# Shaping a nanobody against a Melvirus endolysin

The starting design is a nanobody that sits against a largely helical patch of a putative Melvirus endolysin, using its three CDR loops and part of its framework. Every structure and binding outcome here comes from computation, and none has been measured.

The target, possibly one domain of the protein: MQIKYDYQELKSFIHELLDKISIASNRPGIYKSHVAEVLLMIAAHESKGTEYREQLGGGPAKGIFQIEPETHDSIWDNSDIIHEVAKSCGIRRNVDLLENDDVYSVFMARMYIAMDSNPCPKPPSYKNMAKYCKEYWNRTGKATWEKYNDDYMAYKRGDI

The starting nanobody: QVQLQESGGGLVQPGGSLRLSCIASGRIDSIRATGWFRQVPGKERTFVSGITKSGSSAYYVNSVKGRFTISRDRAKNTVYLQMNSLKPEDTAVYYCAAFGRDEPSAYWGQGTQVTVSS

The predicted pose of the binder on its target:
Amino acid sequence: MQIKYDYQELKSFIHELLDKISIASNRPGIYKSHVAEVLLMIAAHESKGTEYREQLGGGPAKGIFQIEPETHDSIWDNSDIIHEVAKSCGIRRNVDLLENDDVYSVFMARMYIAMDSNPCPKPPSYKNMAKYCKEYWNRTGKATWEKYNDDYMAYKRGDI
Amino acid sequence: QVQLQESGGGLVQPGGSLRLSCIASGRIDSIRATGWFRQVPGKERTFVSGITKSGSSAYYVNSVKGRFTISRDRAKNTVYLQMNSLKPEDTAVYYCAAFGRDEPSAYWGQGTQVTVSS
Repeated sequence: MQIKYDYQELKSFIHELLDKISIASNRPGIYKSHVAEVLLMIAAHESKGTEYREQLGGGPAKGIFQIEPETHDSIWDNSDIIHEVAKSCGIRRNVDLLENDDVYSVFMARMYIAMDSNPCPKPPSYKNMAKYCKEYWNRTGKATWEKYNDDYMAYKRGDI
Repeated sequence: QVQLQESGGGLVQPGGSLRLSCIASGRIDSIRATGWFRQVPGKERTFVSGITKSGSSAYYVNSVKGRFTISRDRAKNTVYLQMNSLKPEDTAVYYCAAFGRDEPSAYWGQGTQVTVSS
């Protein structure tokens, strides 16, 4: 029942959704093309874009960005902007949406990235984007920045 | 720089209609989206409706869905807000905002007053 999006479909979905959120919240910085591309790289690595939304091997992570419920709650509890942005967009806190609601998942991933005081890297450096994903998104995990970069490029080519 | 000019506000009875216009000038090729916001005195400015440059993605706050329609005339660099079935709670100053590619802030018009009153 899960829709699998190819690279262009997921890219368009993320870009359009962030654009909507930025307008509705009057926060233009929520949508920048390079931030949308960082989220696309995370999804390519974490779930092969949209291949799965449950954690392989039975762990707690959910959705196309593989966000754990504990992380979801931490974002809501600690983000300076999430409550105002969510209200502007008609989004309500609901951990049960994390697995299967891709709109909610993109929103949560974007709010997580917004908590980072360091700016997202800009094109043309996909290497720097991948290093950002490793350093901020997957700091304590086993994946390497090379893996983030390789997964993104494979997804872009249609290999995954 | 982008300059925006709203027009079309006024006084209307409940159930009536108004059409707001937002004309953009200047570096309009940098605009990725245009939105309408409204503000009641003493309260913060709130989102009403938005439309992307392509015009294929229109967004509305829930309280105006089915009553308000946003549209774009690309030839005139104008965004419209058709407001039907107006209610007293729609009374506000309506502002047009333009969102530029990679810009830190939106560009704003001066606002147009909409008053819905018996």

Residues are numbered sequentially along each chain, without an antibody numbering scheme.

The nanobody's Ala33, Phe37, Phe47, Phe99 and Trp108 together cover the target's Ile23, Ala24, Asn26 and Pro28, where a helix runs into a loop. Nearby, binder Arg32 pairs with target Asp19, and binder Tyr59 rests against target Lys20. Each variant is compared with the baseline, the best design so far.

## CDR3 and CDR2 at the rim

The first variant is Pro104→Tyr, in CDR3, where the proline only grazes the target's Pro28. It ranks far worse, and the complex can no longer be placed reliably. The large ring may not fit, or the loop may miss proline's rigidity.

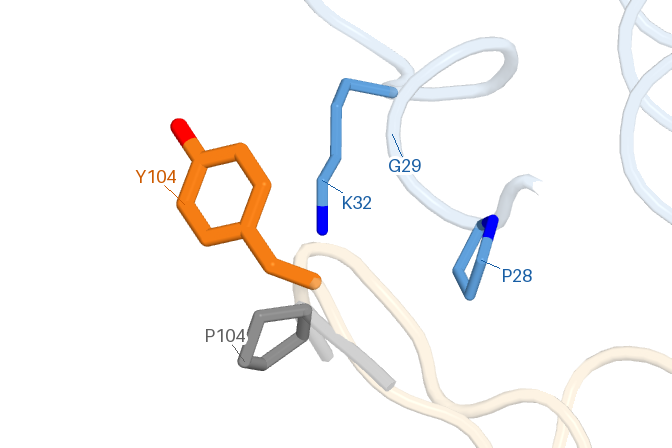
Pro104→Tyr near target Pro28, Gly29 and Lys32, with the old side chain gray, the new one orange and target residues blue. Throughout, dashed lines are the polar contacts of just the one model drawn; a bond that most other predictions lack is treated as absent in the text.

Pro104→Ile replaces the same lightly touching proline with a branched hydrocarbon. Predicted affinity again decreases sharply, with no dependable binding geometry. A greasy side chain may be a poor neighbor for the target's charged Lys32.

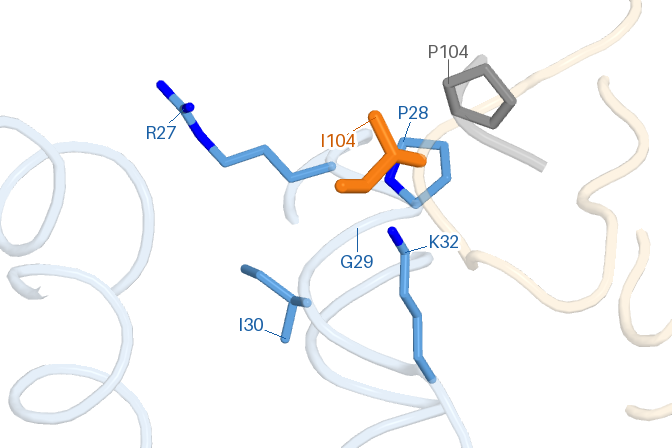
Pro104→Ile overlaid on the baseline pose, beside target Arg27 through Ile30 and Lys32.

The next variant combines Pro104→Asp with Gly55→Lys in CDR2, where the glycine makes no lasting contact. It ranks better and becomes the baseline. Asp104 forms a salt bridge with target Lys32, while Lys55 hydrogen-bonds to target Ser12 and lies against Glu16 in another salt bridge. Binder Asp102 also gains a hydrogen bond to the backbone of target Ser33. Matching charges plausibly helps at both sites, though neither change can be credited alone. Evidently, position 104 can do without proline.

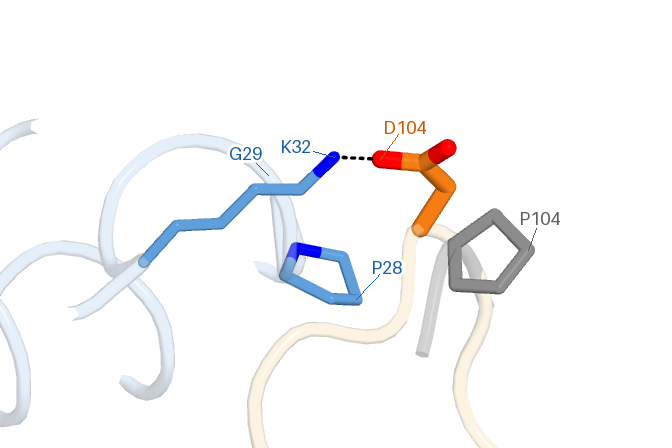
Pro104→Asp with target Pro28, Gly29 and Lys32.

Ser57→Asn lengthens a CDR2 residue that hydrogen-bonds to target Glu16. Predicted affinity is essentially unchanged, so serine stays. The asparagine merely brushes Glu16, and Lys55 loses its bond to Ser12, which suggests that neither hydrogen bond is decisive.

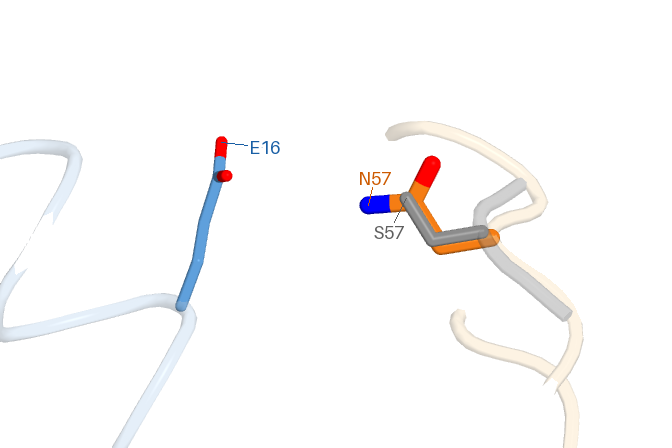
Ser57→Asn with target Glu16.

## Around the target's Pro28

Ala106→Ser adds a hydroxyl to a CDR3 residue in faint contact with target Asn26 and Pro28. The variant ranks far worse, and its placement is uncertain. One possible reason is that the hydroxyl gives up water without finding a partner.

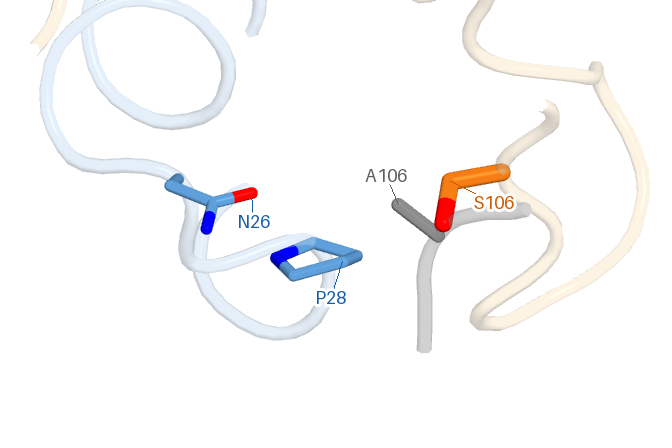
Ala106→Ser with target Asn26 and Pro28.

Phe99→Met and Asp104→Val come together, altering the CDR3 ring that lies on target Ile23 and Pro28 and the acid paired with Lys32. Predicted affinity decreases steeply, and no trustworthy complex emerges. Losing either the flat ring or the charge could be responsible.

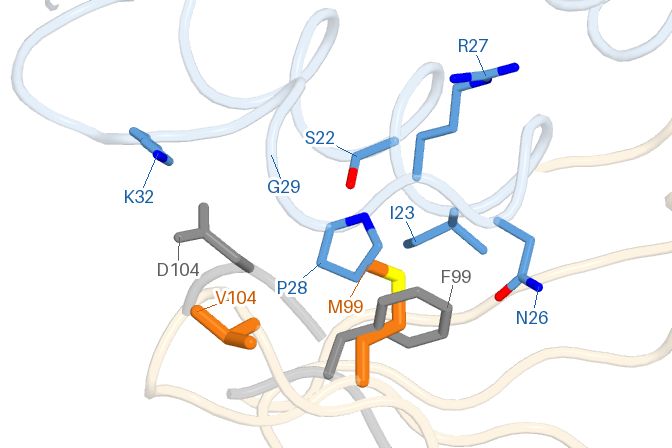
Phe99→Met and Asp104→Val with target Ser22, Ile23, Asn26 through Gly29, and Lys32.

Ala106→Val enlarges the alanine that skims Asn26 and Pro28. This ranks about level with the baseline and is not kept. Valine sits more fully against Pro28, and binder Phe99 picks up contact with Asn26. There seems to be room for a little more hydrocarbon, but no clear reward.

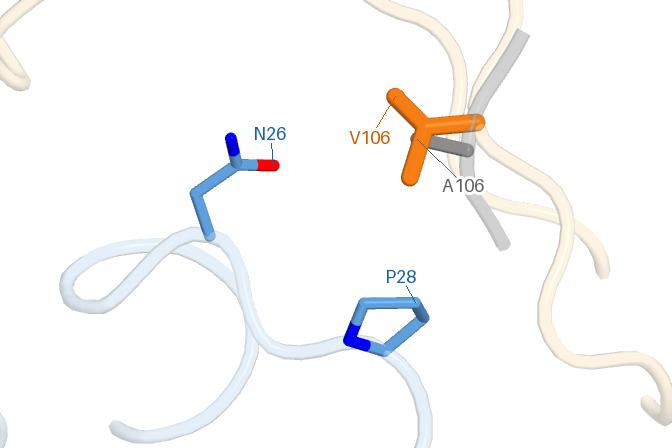
Ala106→Val with target Asn26 and Pro28.

## Along the target helix

In CDR1, Arg32→Leu replaces a side chain that forms a salt bridge with target Asp19, hydrogen-bonds to Ser22 and the Pro28 backbone, and leans on Tyr31. The variant ranks far worse, with no reliable arrangement of the two proteins. Leucine has neither charge nor side-chain hydrogen-bond donors, so it probably leaves the polar groups here unsatisfied.

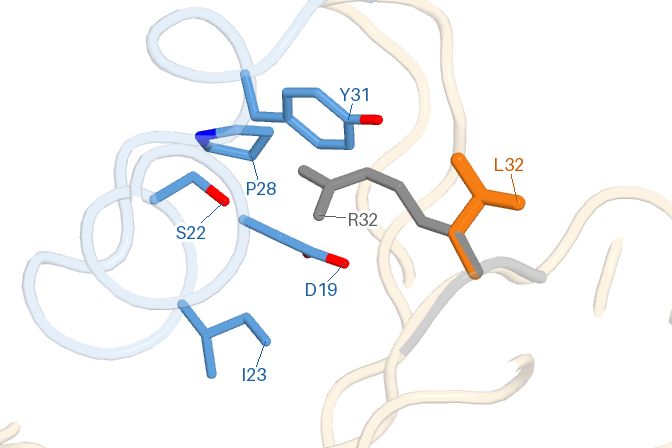
Arg32→Leu overlaid on the baseline pose, with target Asp19, Ser22, Ile23, Pro28 and Tyr31.

Ser57→Lys and Tyr59→His alter CDR2 together. In the baseline, both original residues hydrogen-bond to target Glu16, and the tyrosine also lies along Lys20. A large decrease in predicted affinity follows, and the binding mode becomes unclear. Since position 57 tolerates asparagine, the lost tyrosine is a reasonable suspect, but a long lysine could also be disruptive.

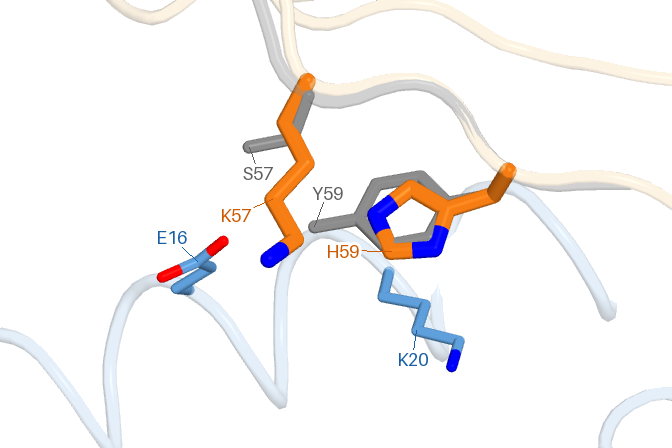
Ser57→Lys and Tyr59→His overlaid on the baseline pose, with target Glu16 and Lys20.

## CDR3 over the helix-to-loop turn

Ala106→Gln puts a longer, polar side chain where alanine lightly meets Asn26 and Pro28. It ranks far worse and yields no convincing placement. Taken with serine and valine, this suggests a preference for compact, nonpolar residues.

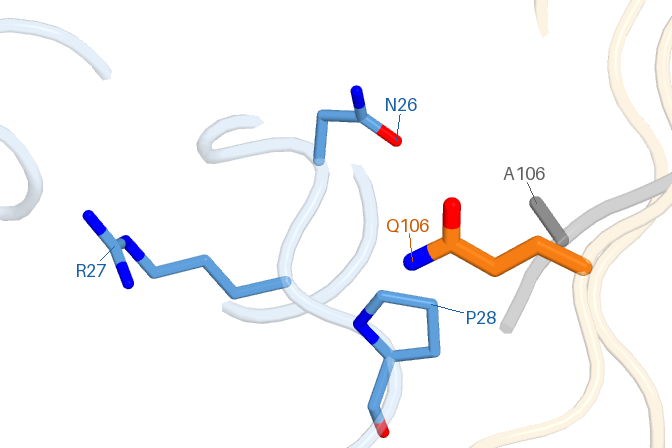
Ala106→Gln overlaid on the baseline pose, with target Asn26, Arg27 and Pro28.

Phe99→Leu swaps the ring on Ile23 and Pro28 for a smaller hydrophobic group. Predicted affinity decreases. Leucine still contacts both and adds Asn26, while binder Phe37, Glu44 and Ala106 gain contacts with target Ala24, Lys87 and Pro28, respectively. However, the Lys55–Ser12, Asp102–Ser33 and Asp104–Lys32 links disappear. The ring may hold the nanobody at an angle that lets those outer residues reach their partners.

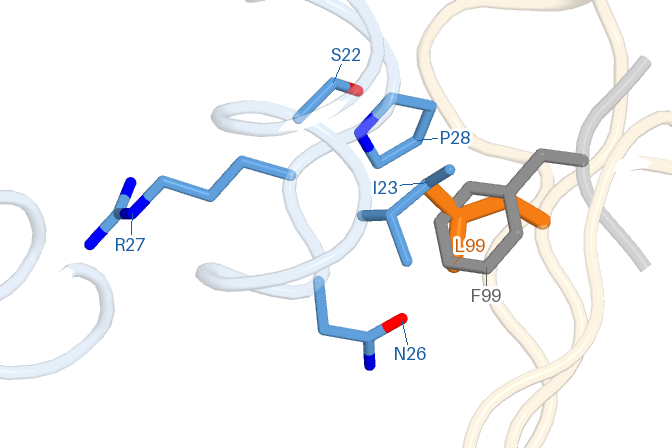
Phe99→Leu with target Ser22, Ile23, Asn26, Arg27 and Pro28.

## Loop positions off the contact surface

Asp29→Ser removes a charge from a CDR1 position with no stable target contact. The ranking hardly moves, and the baseline stands. Serine makes no stable contact either, consistent with a position that contributes little.

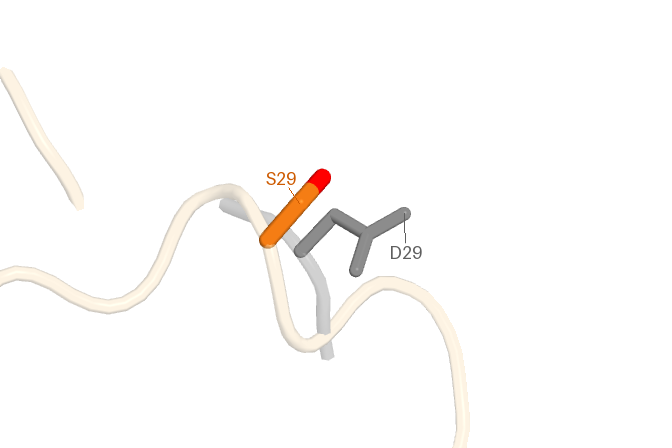
Asp29→Ser, with no target residue close enough to draw.

Gly100→Ile adds bulk at a CDR3 position that also lacks steady contact. Predicted affinity increases, making this the new baseline. The isoleucine does not engage the target, although neighboring Phe99 now reaches Asn26. The contacts do not fully explain the gain, but replacing a flexible glycine may steady the loop.

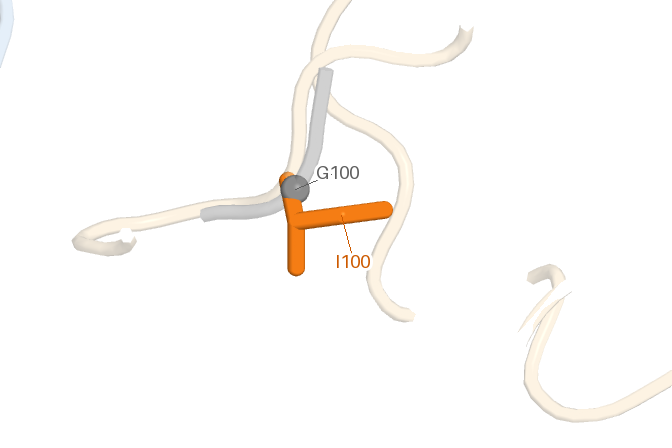
Gly100→Ile, with no target residue close enough to draw.

## Charged residues across the interface

Lys55→Arg and Asp104→Thr change the lysine that meets target Ser12 and Glu16 and the aspartate paired with Lys32. The variant ranks worse. Arginine keeps the Ser12 hydrogen bond and Glu16 contact, whereas threonine only skims Pro28, Gly29 and Lys32. The missing salt bridge is the likelier cause, though the changes are not tested separately.

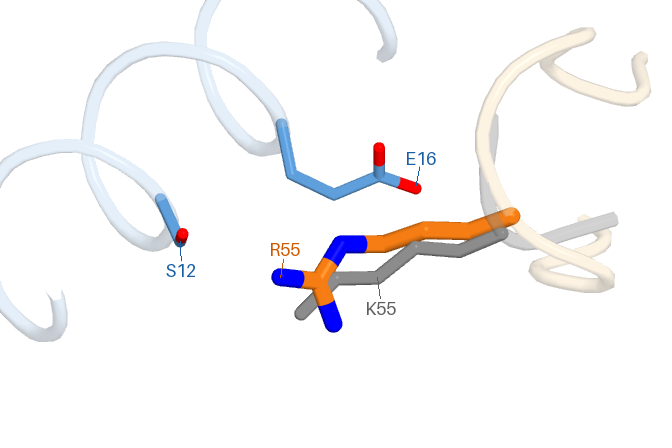
Lys55→Arg with target Ser12 and Glu16.

Arg32→Gly and Phe99→Glu remove the arginine's network around target Asp19 and the ring covering Ile23, Asn26 and Pro28. Predicted affinity decreases greatly, and the complex has no well-defined geometry. Either could account for this: glycine leaves a gap, and glutamate brings charge onto a largely nonpolar surface.

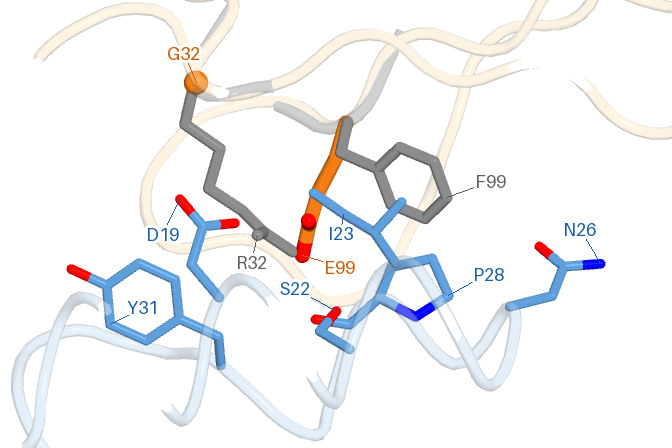
Arg32→Gly and Phe99→Glu overlaid on the baseline pose, with target Asp19, Ser22, Ile23, Asn26, Pro28 and Tyr31.

Glu103→Ser shortens and neutralizes a CDR3 residue in glancing contact with target Pro28, Gly29 and Lys32. It ranks better and is kept. Serine touches the same residues just as lightly, so the contacts offer no explanation. Removing the acid between Asp102 and Asp104 may ease repulsion within the loop.

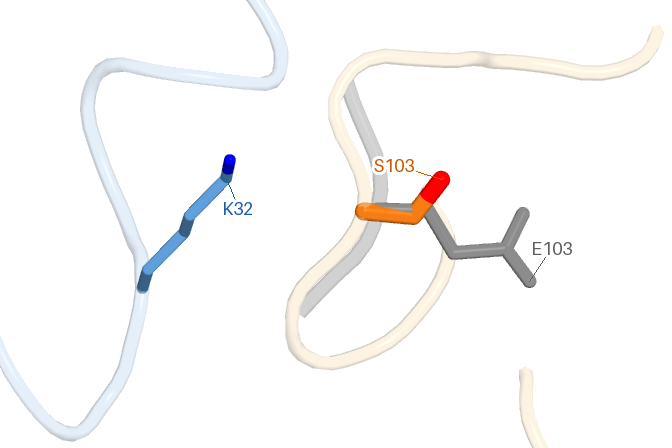
Glu103→Ser with target Lys32.

## What this target wants

The best design carries Gly55→Lys, Gly100→Ile, Glu103→Ser and Pro104→Asp. It ranks far better than the start, and its modelled interface is confident.

Its sequence: QVQLQESGGGLVQPGGSLRLSCIASGRIDSIRATGWFRQVPGKERTFVSGITKSKSSAYYVNSVKGRFTISRDRAKNTVYLQMNSLKPEDTAVYYCAAFIRDSDSAYWGQGTQVTVSS

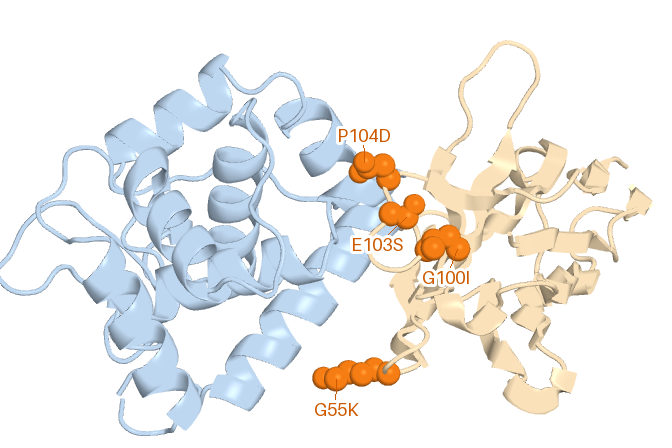
The final complex, with the target pale blue, the nanobody pale orange and the side chains that differ from the start as orange spheres.

The predictions favor an aromatic center, with binder Phe99 over target Ile23, Asn26 and Pro28. Phe37, Phe47 and Trp108 accompany it, though they are never varied. Beside this center, binder Arg32 supplies the charge and hydrogen-bond donors that suit target Asp19, Ser22 and the Pro28 backbone.

At the rim, the favored design has a positive residue at binder position 55 near target Glu16, Tyr59 along Lys20, and aspartates at 102 and 104 facing Ser33 and Lys32. Within CDR3, the predictions prefer isoleucine to glycine at 100, serine to glutamate at 103, and a small nonpolar side chain at 106. They argue against replacing Arg32 or Phe99, placing bulky hydrophobic residues at 104, or making 106 polar.